# Side-chain swaps in an antibody Fv against a Clostridium FlbD family protein

The surface covered by this antibody Fv was a patch of strands and loops on a flagellar FlbD family protein from Clostridium. It mixed greasy leucine, isoleucine and tyrosine side chains with charged arginine, lysine and glutamate.

Target sequence: MIEATRLNGEKIYLNLIQIESMESIPETKIKMMNGDYFLVKDSVDSIIYQMKALANSVLTFKDKIR

Starting Fv: VH: EVQLVESGGGLVQPGGSLRLSCAASGFTISSKWIHWVRQAPGKGLEWVARIYPEYSYTNYADSVKGRFTISADTSKNTAYLQMNSLRAEDTAVYYCARDDPELKIFTMAYWGQGTLVTVSS VL: DIQMTQSPSSLSASVGDRVTITCRASQDIYSKLAWYQQKPGKAPKLLIYSASSLQSGVPSRFSGSGSGTDFTLTISSLQPEDFATYYCQQSESRLRTFGQGTKVEIK

Predicted complex (target, then binder):
Amino acid sequence: MIEATRLNGEKIYLNLIQIESMESIPETKIKMMNGDYFLVKDSVDSIIYQMKALANSVLTFKDKIR
Amino acid sequence: EVQLVESGGGLVQPGGSLRLSCAASGFTISSKWIHWVRQAPGKGLEWVARIYPEYSYTNYADSVKGRFTISADTSKNTAYLQMNSLRAEDTAVYYCARDDPELKIFTMAYWGQGTLVTVSS
Amino acid sequence: DIQMTQSPSSLSASVGDRVTITCRASQDIYSKLAWYQQKPGKAPKLLIYSASSLQSGVPSRFSGSGSGTDFTLTISSLQPEDFATYYCQQSESRLRTFGQGTKVEIK
């Protein structure tokens, strides 16, 4: 799950595999594959960092189970 | 049909106050950016302020910060510009405009016709 | 604030001429630039967004190019209805800014 903060300060948690695209306007617009979108305070780079960290945690967990 | 109609312009003395309205029809303002842009007689365009009504999230140009307040009433589908401590340099036609983040345009694609504010003794 | 500088401030041209207007940003705005047309007594009309994307209903003789700090609006064959003032505007900053405008007069 990706954690982001709406423009009013509310937290949202998004399934990263359902994100279609992100754009800076300069707020971050997160477009979902279902057609919904969210405006968040988080930068595109900070969200990409969370995605990379999550993917790395999945790979590291698989290695430790062996 | 998307429409924006400004109202509330008029003649006001320096130091006075005035409230402009931007009545929207054909769409709901709650999830759109509403901007105010002004143009002094014979001069260029100057961006003033914007609001995202759902979150009451606002930004202001430095020239008006502390004197102007943008607001919205989603139940009336209307945005407002409260102008206080008016100066002669605030004399302009004031436009409101819609910037829809759902579209990939990311700028002001729909404009009202404007309302004139004259600040003069 | 991001300052936008247009050149020239005004120009005169004949119907059929190729017209070029430039806009320079004081810092990198990537491709976050729009062009507007304004006729006397009218609200501005969006022509180009994202530096080079043509707005719906805008004639194909209008085109935009550039990225970073230097941008160009081109009218490939000037028409009588293109008499107007043209403005660039950046959307990189929360604080939008316009160029000072370029007035195009038909000879």

All structures and outcomes here were computed, and none was confirmed by experiment. HC and LC mark the binder's heavy and light chains, each numbered sequentially.

On the target, Arg6, Glu23, Ser24, Lys29, Tyr37 and Leu39 lay in strands, while Leu7, Asn8, Ile25, Pro26 and Glu27 lay in loops. Each round was built on and compared with the best design so far, the parent sequence.

## Round 1: HC P101D

The binder was modified through HC P101D, and its predicted affinity fell. In CDR-H3, HC Pro101 had rested against target Tyr37 and Leu39 while its backbone hydrogen-bonded to target Lys29. The variant could not be placed reliably on the target, so a mismatch between aspartate's charge and this greasy spot was only an inference. Proline stayed.

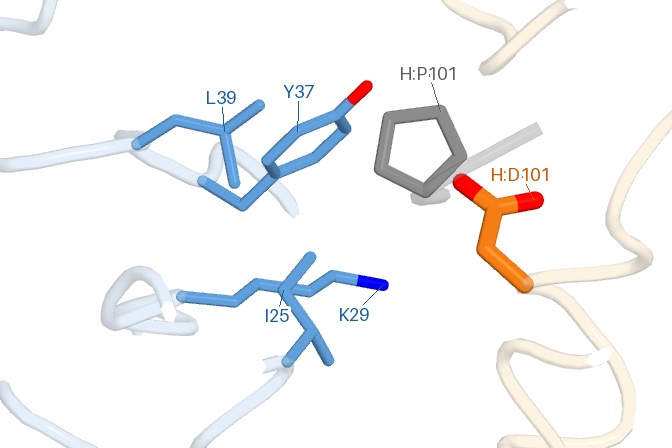
HC P101D is shown with the old side chain gray, the new one orange, and target Ile25, Lys29, Tyr37 and Leu39 blue. Only one of the repeated predictions is pictured each time, with dashes for its possible hydrogen bonds; the text counts only contacts that most of the models share.

## Round 2: HC L103E/K104S and LC E92K

In this binder, HC L103E/K104S with LC E92K boosted predicted binding. In CDR-H3, HC Lys104 had only grazed target Glu23, whereas serine hydrogen-bonded to target Lys29. HC Glu103 lost the leucine's faint contact with that lysine, and LC position 92, in CDR-L3, still just brushed target Pro26. HC Tyr57 gained a hydrogen bond to target Glu27.

A small hydroxyl plausibly suited the neighbourhood of target Lys29 better than another positive charge, although no swap was tested alone. All three were carried forward.

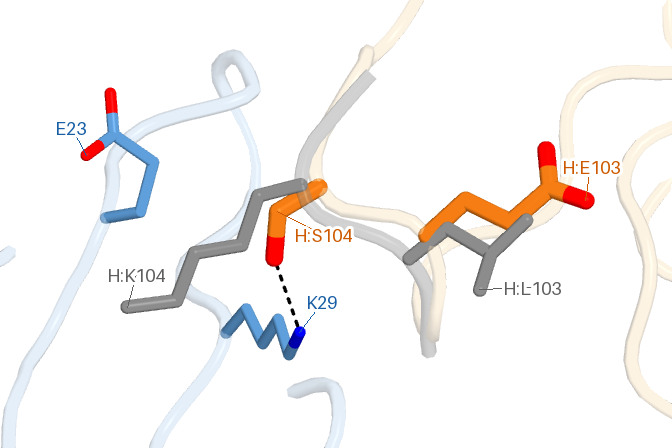
HC L103E/K104S is shown with target Glu23 and Lys29.

## Round 3: HC Y55L/S104Y

Versus the parent sequence, the HC Y55L/S104Y variant was predicted to be the weaker binder. In CDR-H2, HC Tyr55 had lain along target Arg6, Leu7 and Asn8, hydrogen-bonding to the arginine; leucine reached only the latter two. HC Tyr104 traded the serine's bond to target Lys29 for one to target Lys31 and contact with target Glu23. HC Phe106 also lost target Lys29. These losses may have outweighed the gains, which included hydrogen bonds to target Tyr37. Both swaps were dropped.

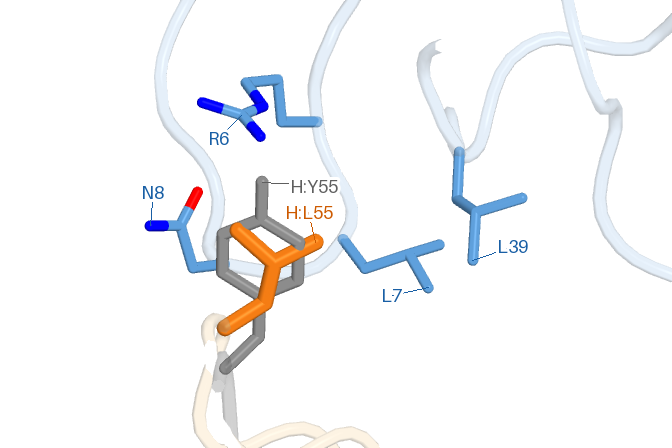
HC Y55L is shown with target Arg6, Leu7, Asn8 and Leu39.

## Round 4: HC W33F/E102K

With HC W33F/E102K, the binder's computed affinity rose. In CDR-H1, HC Trp33 had pressed against target Leu7 and Glu27, while the smaller phenylalanine only skimmed that area. HC position 102 leaned on target Tyr37 both before and after its charge was reversed. The contacts did not explain the gain, and the swaps entered the parent sequence together.

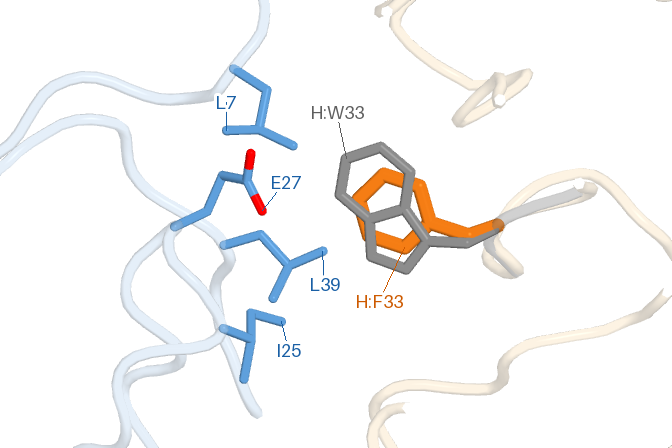
HC W33F is shown with target Leu7, Ile25, Glu27 and Leu39.

## Round 5: HC F33W/P101D

HC F33W/P101D reduced modelled binding. The restored tryptophan lay against target Leu7, Glu27 and Leu39, but HC Asp101 lost the proline's backbone hydrogen bond and close packing. HC Lys102 also came away from target Tyr37, and HC Phe106 from target Glu23, suggesting a disturbance along CDR-H3. Neither swap was kept.

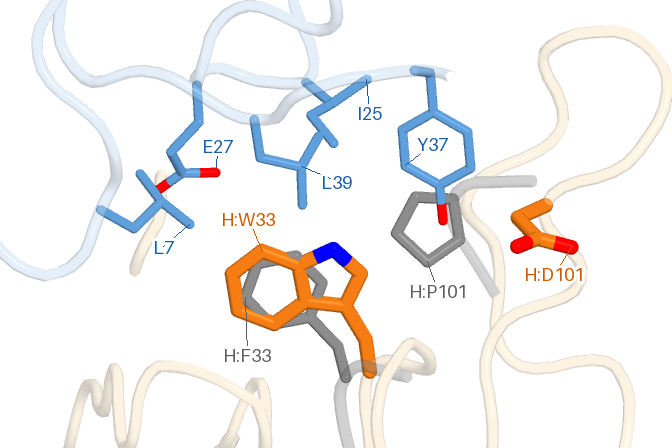
HC F33W/P101D is shown with target Leu7, Ile25, Glu27, Tyr37 and Leu39.

## Round 6: HC E54A

Compared with the parent sequence, the HC E54A variant was predicted to bind about equally well. Neither glutamate nor alanine at this CDR-H2 position made lasting contact with the target, which probably explained why the charge mattered little. A new hydrogen bond from HC Ser104 to target Glu23 brought no evident benefit, and the swap was not adopted.

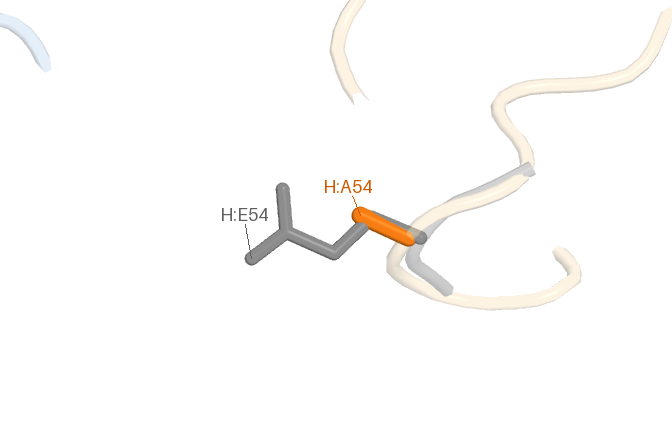
HC E54A is shown with no target residue near enough to draw.

## Round 7: HC Y55M

The binder was altered through HC Y55M, and its predicted affinity rose. Methionine gave up the tyrosine's hydrogen bond to target Arg6 but still lay along target Arg6, Leu7 and Asn8. Its flexible, unbranched chain may have followed this surface better than a rigid ring, while reaching the arginine that leucine had missed. The swap was carried forward.

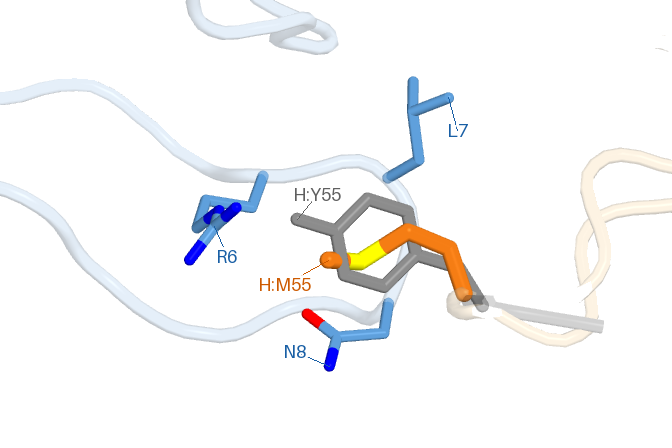
HC Y55M is shown with target Arg6, Leu7 and Asn8.

## Round 8: LC L95A

In this binder, LC L95A did not appreciably alter computed binding. This CDR-L3 position had no persistent hold on the target with either side chain. Neighbouring LC Arg94 gained a salt bridge to target Glu27 without apparent advantage, and the parent sequence stood.

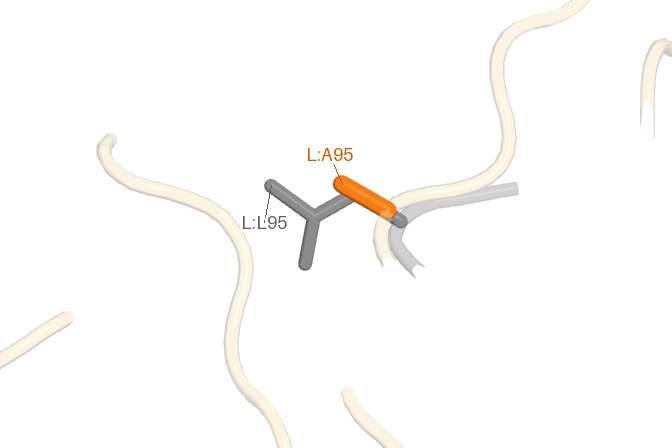
LC L95A is shown with no target residue within drawing range.

## Round 9: HC E54A/P101D

Against the parent sequence, the HC E54A/P101D variant was modelled as the weaker binder. HC position 54 remained off the interface. HC Asp101 kept the backbone bond to target Lys29 and hydrogen-bonded to target Tyr37, but lost the proline's nonpolar contacts. HC Lys102 and Phe106 again lost packing. Since HC E54A alone had been neutral, aspartate was the likelier cause. Both swaps were discarded.

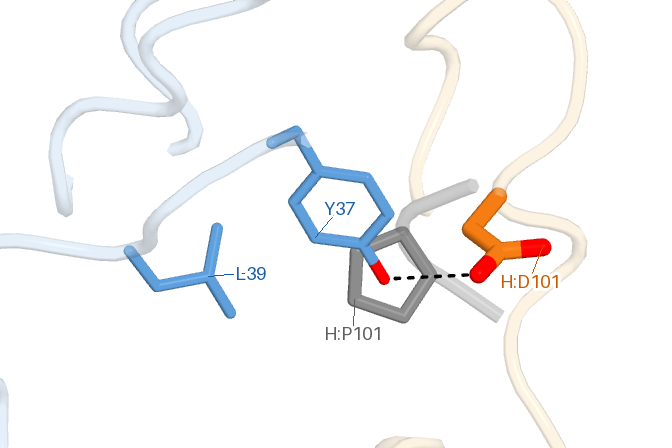
HC P101D is shown with target Tyr37 and Leu39.

## Round 10: HC E54A/P101D/I105P

With HC E54A/P101D/I105P, the binder's expected affinity fell. HC Ala54 stayed clear of the target, and HC Pro105 just reached target Glu23, where isoleucine had had no regular partner. HC Asp101 held only a hydrogen bond to target Tyr37, and both it and HC Ser104 lost their bonds to target Lys29. This resembled the earlier aspartate results, though the new proline's share was unclear. The parent sequence was retained.

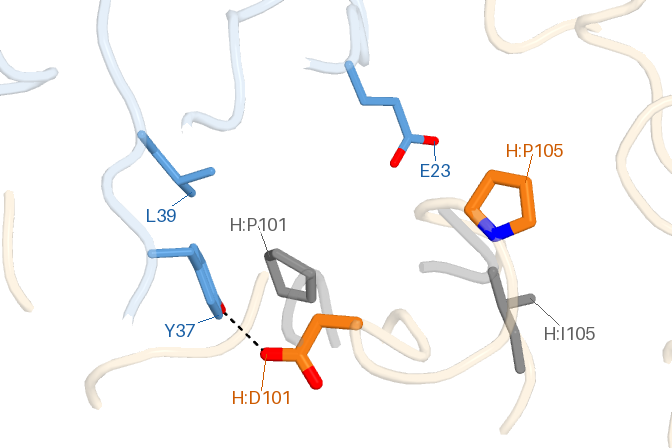
HC P101D/I105P is shown with target Glu23, Tyr37 and Leu39.

## Round 11: HC M55D

HC M55D reduced predicted binding. Aspartate formed a salt bridge with target Arg6 and a hydrogen bond to target Asn8, but no longer lay along the arginine as methionine had. A carboxylate must shed water to enter an interface, and the new polar bonds may not have repaid that cost. Methionine stayed.

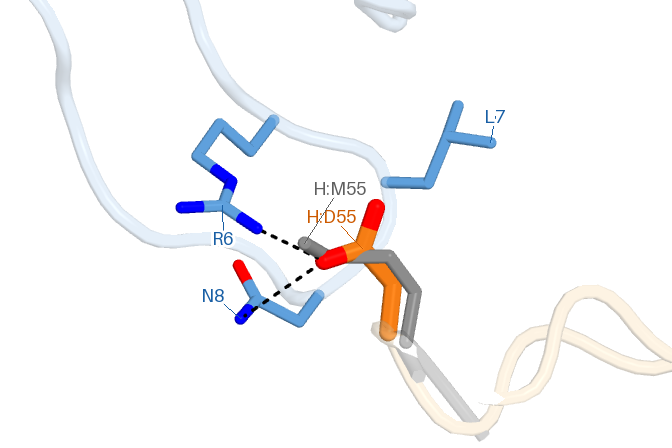
HC M55D is shown with target Arg6, Leu7 and Asn8.

## Round 12: HC P101I

Versus the parent sequence, the HC P101I variant was expected to bind more weakly. Isoleucine preserved the proline's contacts and added packing against target Lys29, yet HC Phe33 lost target Leu39 and HC Lys102 lost target Tyr37. Hydrophobicity alone thus seemed insufficient: proline's compact ring, which restricts the backbone, may also have kept its neighbours in place. The swap was rejected.

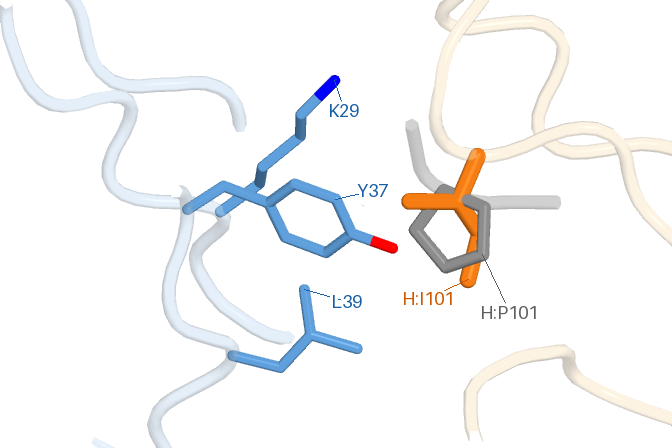
HC P101I is shown with target Lys29, Tyr37 and Leu39.

## Round 13: HC F106Y

The binder was modified through HC F106Y, and its computed affinity rose. In CDR-H3, HC Phe106 had sat against target Glu23, Ile25 and Lys29. Tyrosine kept those contacts and added hydrogen bonds to both charged residues. A hydroxyl can donate to a carboxylate and accept from lysine, and doing so without sacrificing ring contact probably explained the gain. The swap joined the parent sequence.

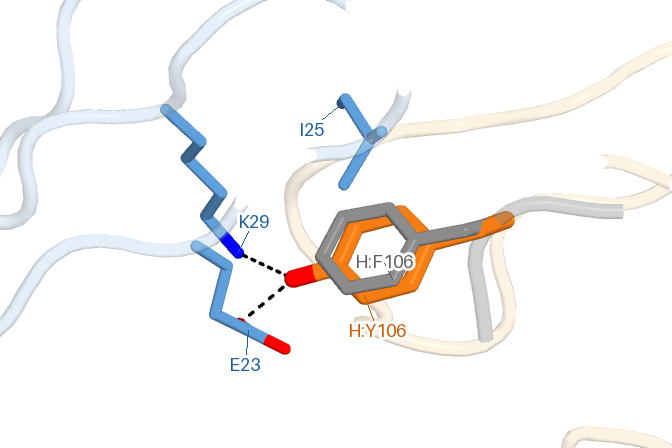
HC F106Y is shown with target Glu23, Ile25 and Lys29.

## Round 14: HC P101F and LC S91L

Together, HC P101F and LC S91L sharply reduced modelled binding. HC Phe101 met target Ile25 in place of the proline's partners, and HC positions 101, 104 and 106 all lost their hydrogen bonds to target Lys29. LC position 91, in CDR-L3, skimmed target Ile25 and Pro26 as before. The bulky ring probably displaced CDR-H3, although the swaps were not separated. Neither was kept.

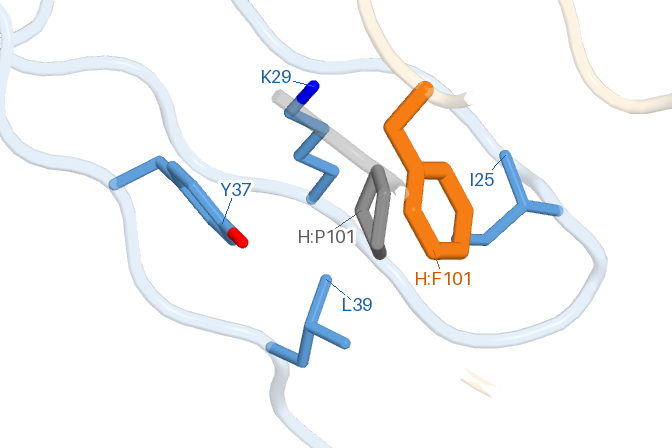
HC P101F is shown with target Ile25, Lys29, Tyr37 and Leu39.

## Round 15: HC P101A/Y106S and LC S93E

Beside the parent sequence, the variant with HC P101A/Y106S and LC S93E was predicted to be a far weaker binder. HC Ala101 retained only the backbone bond to target Lys29, and HC Ser106 merely brushed target Ile25, losing the tyrosine's hydrogen bonds. LC position 93 remained at the fringe of target Pro26. Removing both rings plausibly cost more than HC Ile105 recovered through new contacts with target Ile25 and Leu39. All three swaps were dropped.

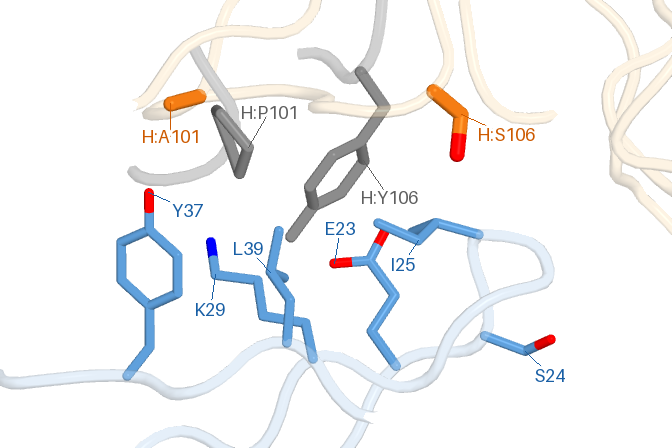
HC P101A/Y106S is shown with target Glu23, Ser24, Ile25, Lys29, Tyr37 and Leu39.

## The resulting design

The best design came from round 13 and carried HC W33F/Y55M/E102K/L103E/K104S/F106Y with LC E92K. It was predicted to bind far better than the starting Fv, with a confidently modelled interface.

Final Fv: VH: EVQLVESGGGLVQPGGSLRLSCAASGFTISSKFIHWVRQAPGKGLEWVARIYPEMSYTNYADSVKGRFTISADTSKNTAYLQMNSLRAEDTAVYYCARDDPKESIYTMAYWGQGTLVTVSS VL: DIQMTQSPSSLSASVGDRVTITCRASQDIYSKLAWYQQKPGKAPKLLIYSASSLQSGVPSRFSGSGSGTDFTLTISSLQPEDFATYYCQQSKSRLRTFGQGTKVEIK

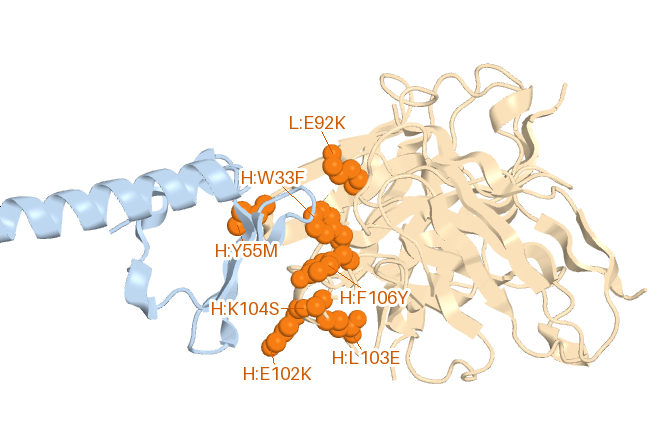
The final complex is shown with the target pale blue, the binder pale orange and the side chains that differ from the start as orange spheres.

## What this target wanted from a binder

The predictions favored a CDR-H3 gathered around target Lys29. Proline at HC 101 bonded to that lysine through its backbone and covered target Tyr37 and Leu39, while tyrosine at HC 106 combined ring packing with hydrogen bonds to target Glu23 and Lys29. Serine at HC 104 also bonded to the lysine, though it, like HC Phe33 and Lys102, was favored only as part of a group.

Along target Arg6, Leu7 and Asn8, the predictions preferred flexible, nonpolar methionine at HC 55. Untested positions completed the interface: HC Arg50 and Tyr57 held target Glu27, HC Tyr52 covered target Leu7 and Leu39, and LC Lys32 and Arg94 met target Ser24 and Pro26, respectively.

The predictions disfavored every variant that replaced HC Pro101, as well as aspartate at HC 55 despite its salt bridge. Trimming side chains outside the interface changed little. The clearest case for adding a polar group came where the existing packing survived.